# Substitutions in a helical minibinder against NapD

A tyrosine on a β-strand stands out at the binding site of the bacterial chaperone NapD, between small aliphatic side chains on the sheet and a polar loop. An 89-residue minibinder was modeled against this surface.

Target sequence: MAIAGLLVHTLEEHLEDVEKQIKGMPEMTTYGKHQDQYVVVVAEAPSDQMEERVDHIKELEGVLTIYTTYVTIEDEI

Starting binder: MSKKEMKKKTKKLLKYVKELREEVKELAKNKKYSRAAALIATIVKLKEVAPPRSEKIMQDMINFIDSIVEKEKSPVLEAAGNRIKAVLQ

Predicted complex (target, then binder):
């Protein structure tokens, strides 16, 4: 399993719908939003699936970009 | 954007960062060090891309990272903290 920090930048009018869709993803934990433009997310997914899961968020309507900040493997604990 | 609006956005950002730091502490308390590290790195990115930037806020983040690494004595957090601080400098 890999763990990633994601900062999801959205159009203001789409942020709530984007946040709701991310909350519906079992791999994602949201930590609220800033100025209706950013959602802070921590993702946990198999290492070979992490890129696909992040790409799914990028494809949501109103997502401008995602900054992937930190990636590690859970077994490192 | 007016000067008044800039100050309001700064105050909201600082309040949100403070809330996120509490989430980091809770994750670390529960030994979820990789998740804590991921959240720390994401807070740092938020402060870099969401205006306004502040050198004081970045220094406060470095101090926060150092404090939590010392308290938890986790090799995972220490390694992550060093990586994050290198990006900040």
């Amino acid at each position: 399993m890999a763990i990633a920090g994601l900062l999801v930048h959205t159009l203001e009018e789409h942020l709530e719908d984007v946040e709701k869709q991310i909350k519906g993803m079992p791999e994602m934990t949201t930590y609220g939003k800033h100025q209706d433009q950013y959602v802070v997310v921590v993702a946990e997914a198999p290492s070979d699936q992490m890129e696909e899961r992040v790409d799914h968020i990028k494809e949501l309507e109103g997502v401008l970009t995602i900054y992937t900040t930190y990636v590690t493997i859970e077994d490192e604990i | 954007m007016s000067k008044k609006e800039m100050k309001k956005k700064t105050k909201k950002l600082l309040k949100y960062v403070k809330e996120l730091r509490e989430e980091v502490k809770e994750l670390a308390k529960n030994k979820k060090y990789s998740r804590a590290a991921a959240l720390i790195a994401t807070i740092v990115k938020l402060k870099e891309v969401a205006p306004p930037r502040s050198e004081k806020i970045m220094q406060d983040m470095i101090n926060f990272i150092d404090s939590i690494v010392e308290k938890e004595k986790s090799p995972v957090l220490e390694a992550a903290g060093n990586r994050i601080k290198a990006v900040l400098q």

All structures were computed, so every effect on binding described here is a prediction rather than a measurement.

Binder helix 1 lay along target Y31 and the loop that follows it, helix 2 crossed the sheet, and helix 4 reached target Y70. Each round made two substitutions in the parent, the best binder up to that point, and was compared with it. Substituted positions always belong to the binder.

## Round 1: K to R at position 9, L to S at position 46

K9 hydrogen-bonded to target Q35 through the backbone, and L46 packed against target L7, H34 and Y38. The predicted effect was negative. R9 found no stable contact, and S46 gained a backbone hydrogen bond to target H34 but lost Y38. Binder Y16 also lost its hydrogen bonds. Serine probably left a hydrophobic patch underfilled.

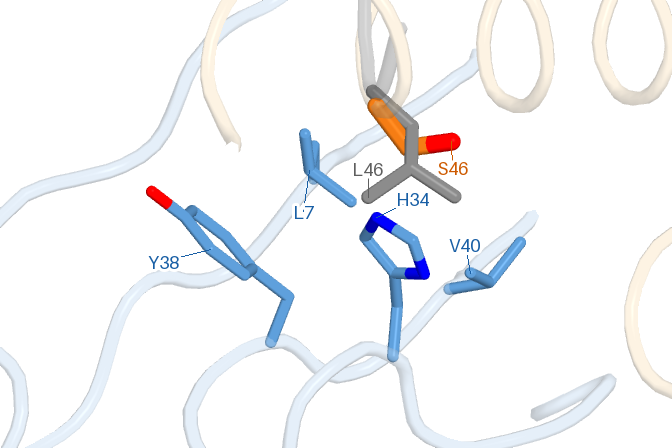
L to S at position 46 near target L7, H34, Y38 and V40, with the old side chain gray, the new one orange and target residues blue. In every panel, a dashed line is a polar contact in that particular model; the discussion ignores those that don't recur across predictions.

## Round 2: K to R at position 45, V to F at position 49

K45 lay across target L7, Y67 and T69, while V49 touched target Y38 and Y67. The pair was expected to reduce affinity. R45 kept only target T69, and F49 traded Y38 for L7. Neighbors one helical turn apart may have lacked room to grow together.

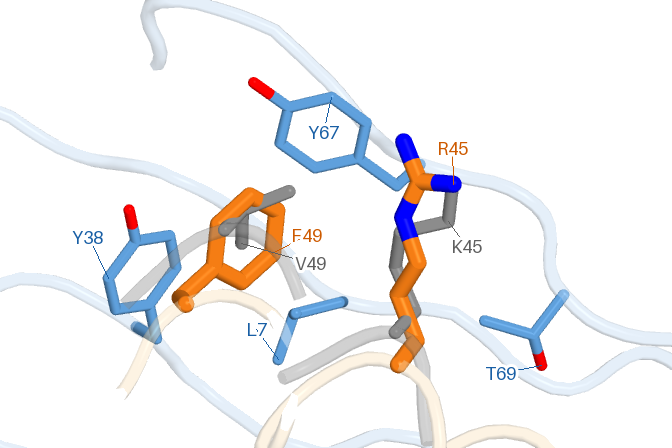
K to R at position 45 and V to F at position 49, with target L7, Y38, Y67 and T69.

## Round 3: L to V at position 13, L to R at position 27

L13 rested on target H34, and L27 grazed target Y31. The change was computed to be unfavorable. V13 added target Q35 and R27 hydrogen-bonded to target Y31, but binder Y16 and R35 lost target V40 and V42, respectively. Peripheral gains apparently did not repay lost packing on the sheet.

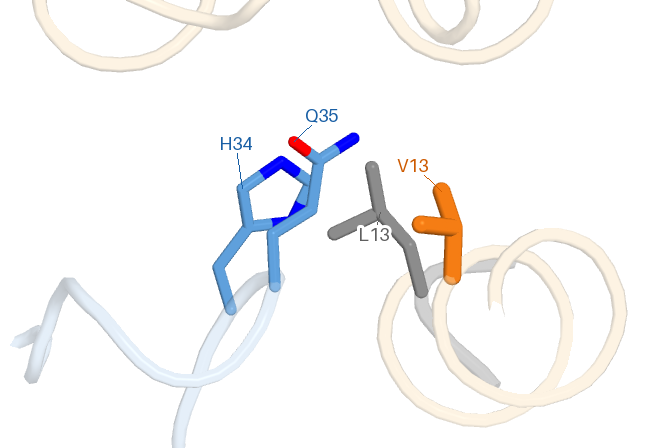
L to V at position 13 near target H34 and Q35, with the old binder superimposed on the new pose.

## Round 4: K to V at position 9, L to Q at position 39

K9 packed against and hydrogen-bonded to target Q35, and L39 contacted target Y31. These substitutions had a negative predicted effect. V9 kept the packing without the bond. Q39 still met the tyrosine, but a polar amide probably suited that ring less well than leucine.

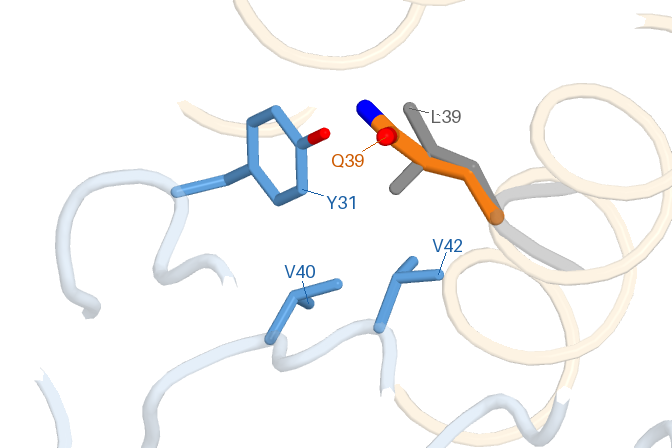
L to Q at position 39, with target Y31, V40 and V42.

## Round 5: L to Y at position 20, A to I at position 80

L20 packed against target Y31, and A80 against target Y70. Affinity was expected to fall sharply. I80 kept its partner, but Y20 made no lasting contact, and binder Y16 lost its hydrogen bonds to the target backbone. The larger ring may have unseated helix 1.

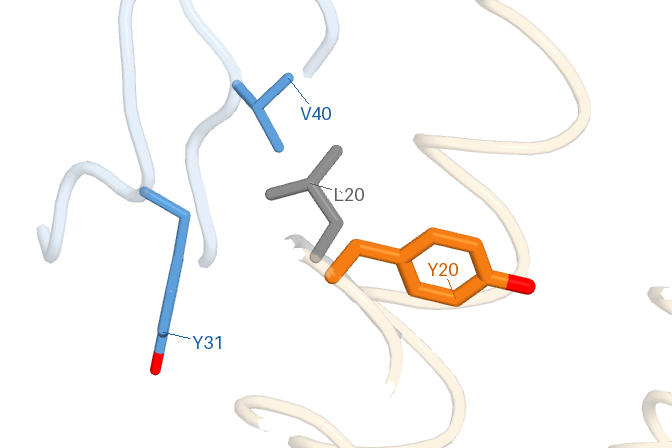
L to Y at position 20, with target Y31 and V40.

## Round 6: Y to F at position 16, E to D at position 23

Y16 hydrogen-bonded to the backbone of target Y31 and G32 and packed against G32, K33, H34 and V40. E23 touched target Y31. The predicted effect was neutral, and the parent was retained. F16 preserved the packing without the bonds, and D23 stayed on target Y31. Either the hydroxyl mattered little here or the aspartate offset its loss.

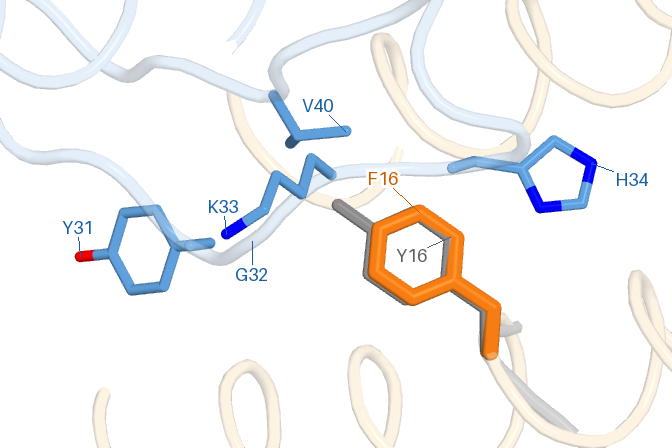
Y to F at position 16, with target Y31, G32, K33, H34 and V40.

## Round 7: Y to V at position 16, K to E at position 45

Y16 bridged the target's loop and V40, while K45 covered target L7, Y67 and T69. The combination was computed to be unfavorable. E45 retained the lysine's partners, whereas V16 reached only target H34. Removal of the aromatic ring was the likelier cause.

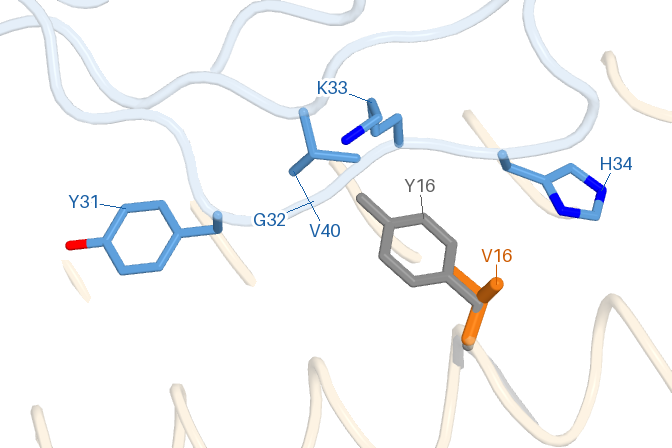
Y to V at position 16, with target Y31, G32, K33, H34 and V40.

## Round 8: K to E at position 45, P to I at position 51

K45 contacted target L7, Y67 and T69, and P51, in a binder loop, had no regular partner. The pair was expected to enhance affinity and became the parent. E45 packed against the same residues and I51 stayed off the target, so contacts did not explain the gain. Reduced positive charge on a lysine-rich binder or an altered loop could have contributed.

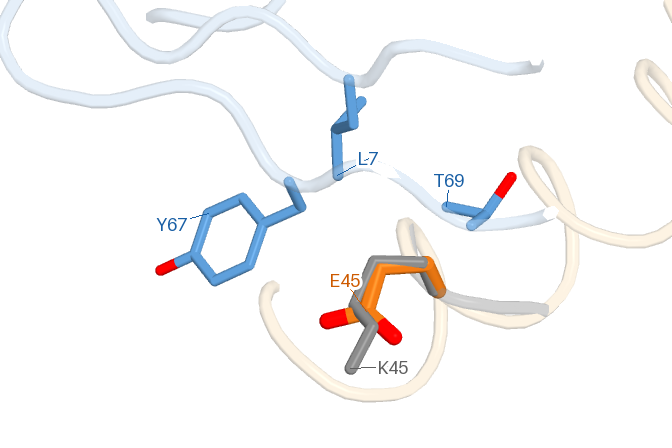
K to E at position 45, with target L7, Y67 and T69.

## Round 9: L to D at position 20, A to Y at position 37

L20 sat against target Y31, and A37 against target Y70. The predicted effect was strongly negative, and the complex could not be modeled with confidence. Burying a carboxylate in place of leucine would be costly, and tyrosine might not fit in the space of an alanine.

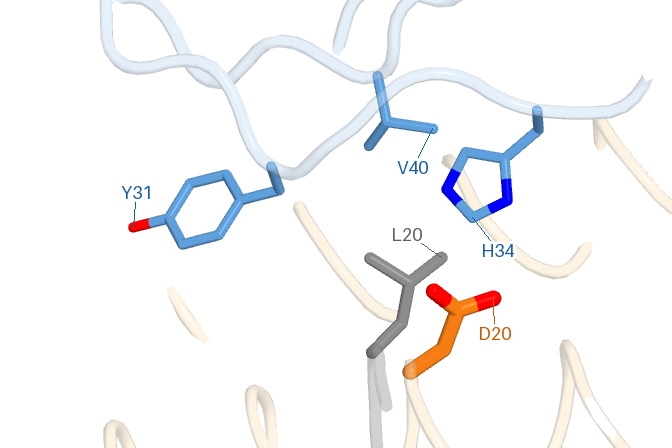
L to D at position 20, with target Y31, H34 and V40.

## Round 10: A to D at position 37, E to F at position 45

A37 touched target Y70, and E45 spanned target L7, Y67 and T69. The result was computed to be highly unfavorable. Both new residues kept those partners, but binder V49 lost target Y67 and binder A80 lost target Y70. Crowding by F45 or partial burial of D37 may have been responsible.

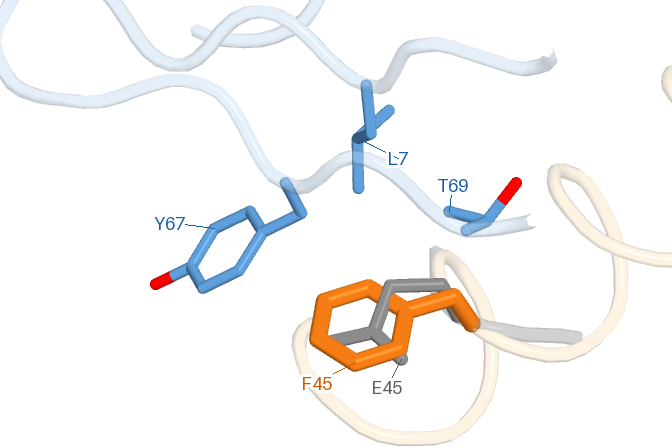
E to F at position 45, with target L7, Y67 and T69.

## Round 11: L to Q at position 39, V to F at position 49

L39 packed against target Y31, and V49 against target Y38 and Y67. A large reduction in affinity was expected, and no reliable binding arrangement emerged. Each substitution had already appeared in an unfavorable pair, and together they may have disturbed helix 2 at both ends of its footprint.

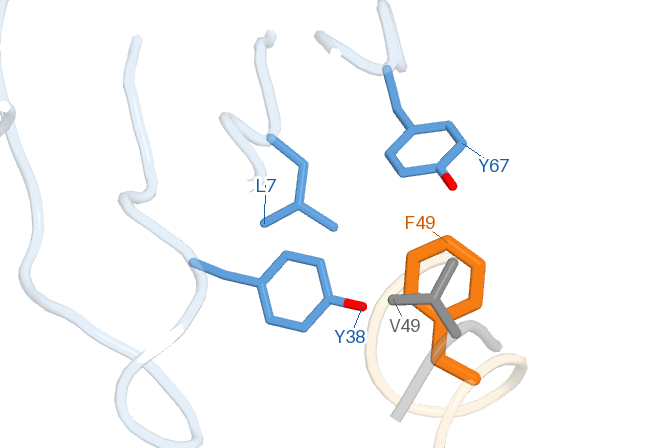
V to F at position 49, with target L7, Y38 and Y67.

## Round 12: K to N at position 9, R to V at position 83

In this parent K9 only brushed target Q35 and D36, while R83 packed against and hydrogen-bonded to target Y70. Predicted affinity was essentially unchanged, and the parent stayed. N9 hydrogen-bonded to target Q35, and V83 nearly lost Y70. The helix 4 contact was either dispensable or compensated.

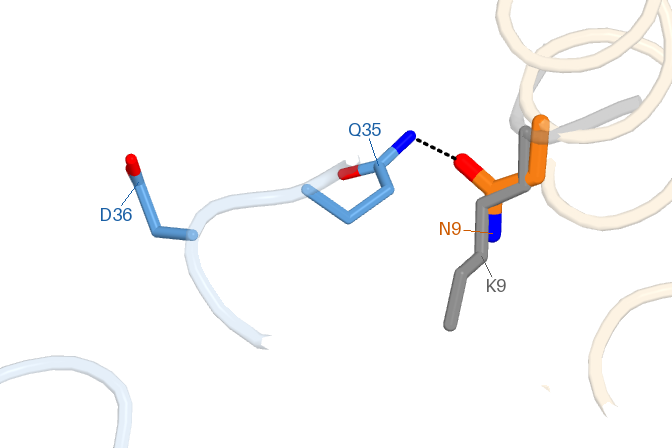
K to N at position 9, with target Q35 and D36.

## Round 13: R to V at position 35, L to F at position 46

R35 lay over target I3 and V42 and formed a salt bridge with target E44. L46 contacted target L7 and Y38. The predicted effect was negative. F46 added target H34, but V35 kept only V42. Losing arginine's reach and charge plausibly outweighed the extra aromatic contact.

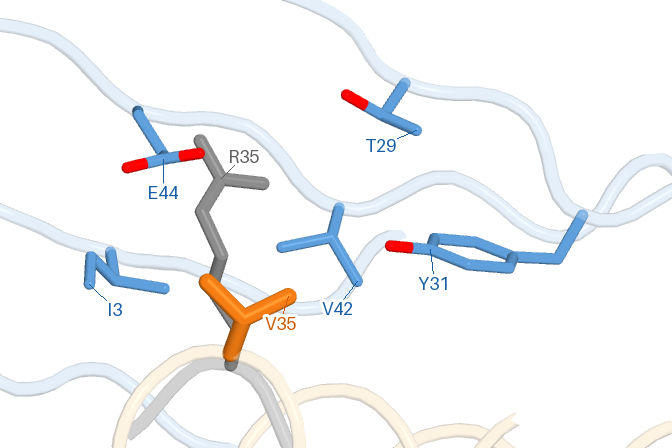
R to V at position 35, with target I3, T29, Y31, V42 and E44.

## Round 14: K to F at position 9, E to D at position 23

K9 skimmed target Q35 and D36, and E23 rested on target Y31. The change was computed to be favorable and was carried forward. F9 lay only loosely against target D36, Q37 and Y38, but D23 kept Y31 and added a hydrogen bond to the backbone of target G32.

Binder Y16 exchanged its bond to target G32 for one to the V40 backbone, and binder E19 reached target K33. The shorter carboxylate may have helped reseat helix 1, although its contribution was not separated from that of F9.

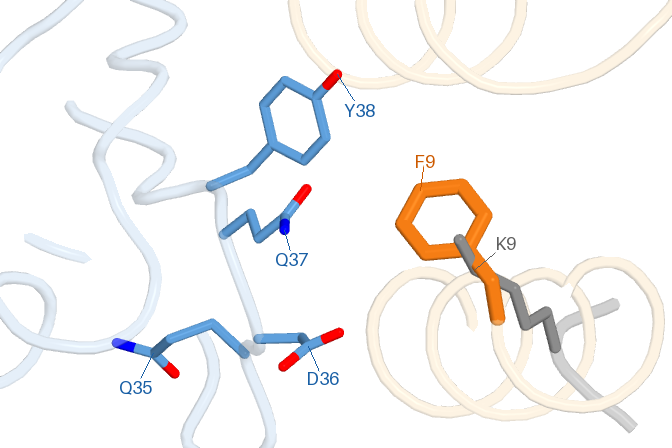
K to F at position 9, with target Q35, D36, Q37 and Y38.

## Round 15: V to I at position 24, I to E at position 57

Neither V24 nor I57, on helix 3, had a persistent target contact. The substitutions were expected to reduce affinity substantially. The new residues also stayed off the target, yet binder Y16 lost its bond to target V40 and binder E19 lost target K33. A charge at position 57 may have disrupted the binder's own packing.

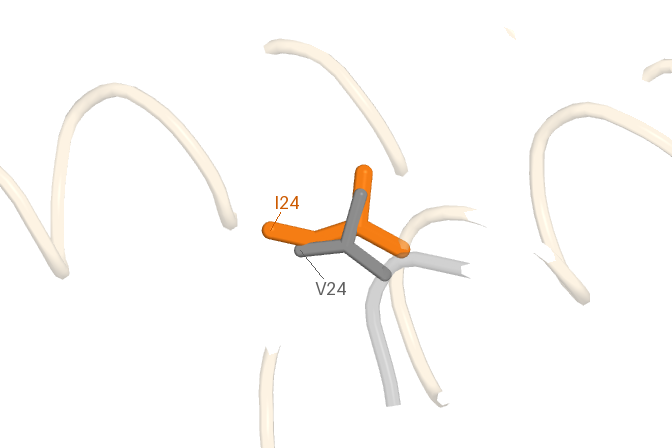
V to I at position 24, with no target residue near enough to be shown.

## Round 16: R to W at position 35, V to L at position 49

R35 paired with target E44 and covered I3 and V42, while V49 touched target L7, Y38 and Y67. The predicted effect was markedly negative. W35 added target T29 but could not form the salt bridge, and L49 kept only target Y67. Extra hydrophobic bulk apparently replaced neither the charge pair nor valine's fit.

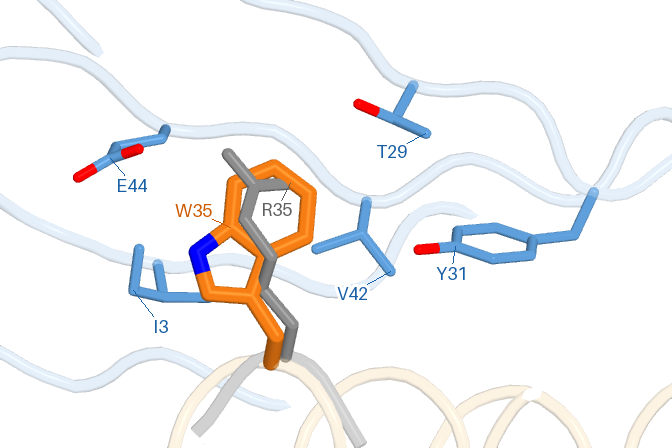
R to W at position 35, with target I3, T29, Y31, V42 and E44.

## Round 17: Y to F at position 33, E to D at position 45

Binder Y33 had no regular target partner, and E45 lay across target L7, Y67 and T69. The pair was computed to be unfavorable. F33 remained off the interface. D45 lost target Y67 and hydrogen-bonded to T69, while binder T42 lost its own bond to that residue. Aspartate was probably too short to span the patch.

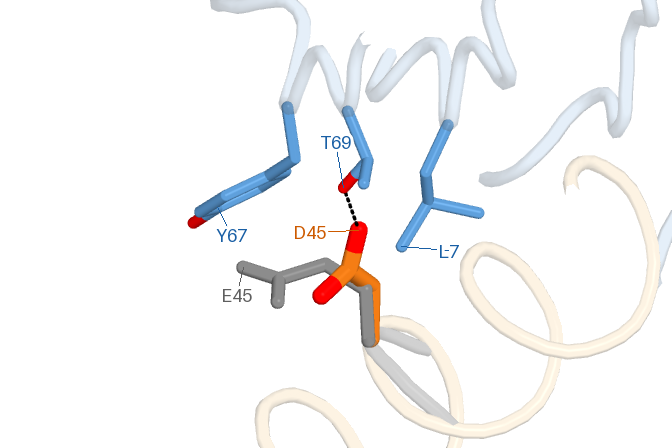
E to D at position 45, with target L7, Y67 and T69.

## Round 18: Y to F at position 16, D to E at position 23

Y16 hydrogen-bonded to the backbone of target Y31 and V40, and D23 to that of target G32. Affinity was expected to decline. F16 and E23 still packed against the target, but all these bonds disappeared. Set beside round 6, where F16 with D23 was neutral, this suggested that the hydroxyl and the shorter acid might each contribute, though the parents differed.

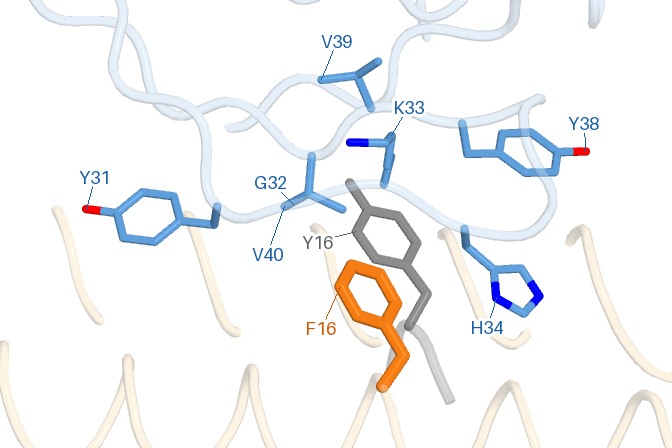
Y to F at position 16, with target Y31, G32, K33, H34, Y38, V39 and V40.

## Round 19: E to S at position 19, E to Q at position 45

E19 packed against target K33 and hydrogen-bonded to H34, while E45 covered target L7, Y67 and T69. The predicted effect was negative. Q45 kept those contacts, but S19 barely reached target G32 and K33. The weakened hold on the loop was a likely cause, although the loss of negative charge at either position could also have mattered.

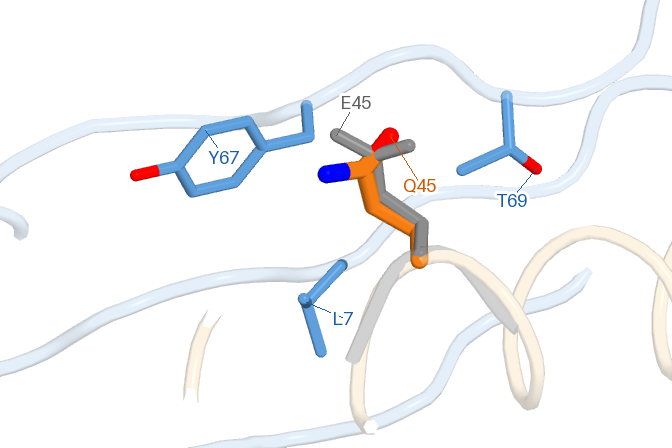
E to Q at position 45, with target L7, Y67 and T69.

## The final design

The best design came from round 14 and carried K to F at position 9, E to D at position 23, K to E at position 45 and P to I at position 51. Its interface was modeled with confidence, and its predicted improvement over the start was large.

Final binder: MSKKEMKKFTKKLLKYVKELREDVKELAKNKKYSRAAALIATIVELKEVAIPRSEKIMQDMINFIDSIVEKEKSPVLEAAGNRIKAVLQ

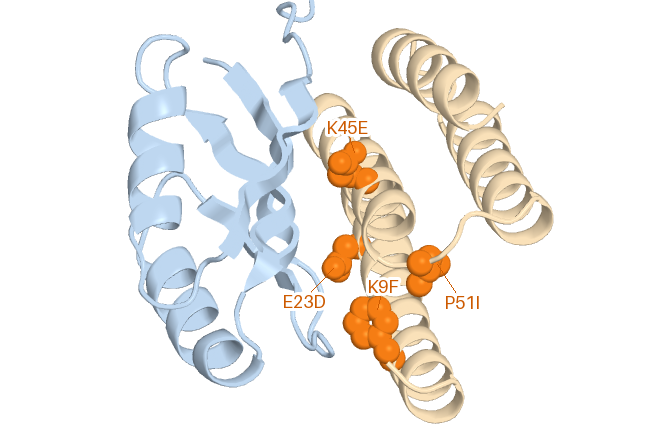
The final complex, with the target pale blue, the binder pale orange and the side chains that differ from the start as orange spheres.

## What the predictions favored against NapD

Because substitutions came in pairs, these preferences remained inferences. Around target Y31, the predictions favored leucine at binder positions 20 and 39. Along the target's loop, they favored an aromatic residue at binder position 16, preferably tyrosine, with aspartate at 23 and glutamate at 19 supplying further hydrogen bonds.

On the sheet, binder R35 offered both packing and a salt bridge to target E44, and binder T42 hydrogen-bonded to target T69. The patch formed by target L7, Y38 and Y67 was best served by glutamate at binder position 45, leucine at 46 and valine at 49. Binder F9 and I51 accompanied the predicted gains without firm contacts, and R83 appeared replaceable.

The predictions argued against polar or oversized residues in place of the leucines at binder positions 20, 39 and 46, against enlarging 37 or 49, against removing the charge at 35, and against adding one at 57. Bulkier side chains often fared worse, even when they added contacts.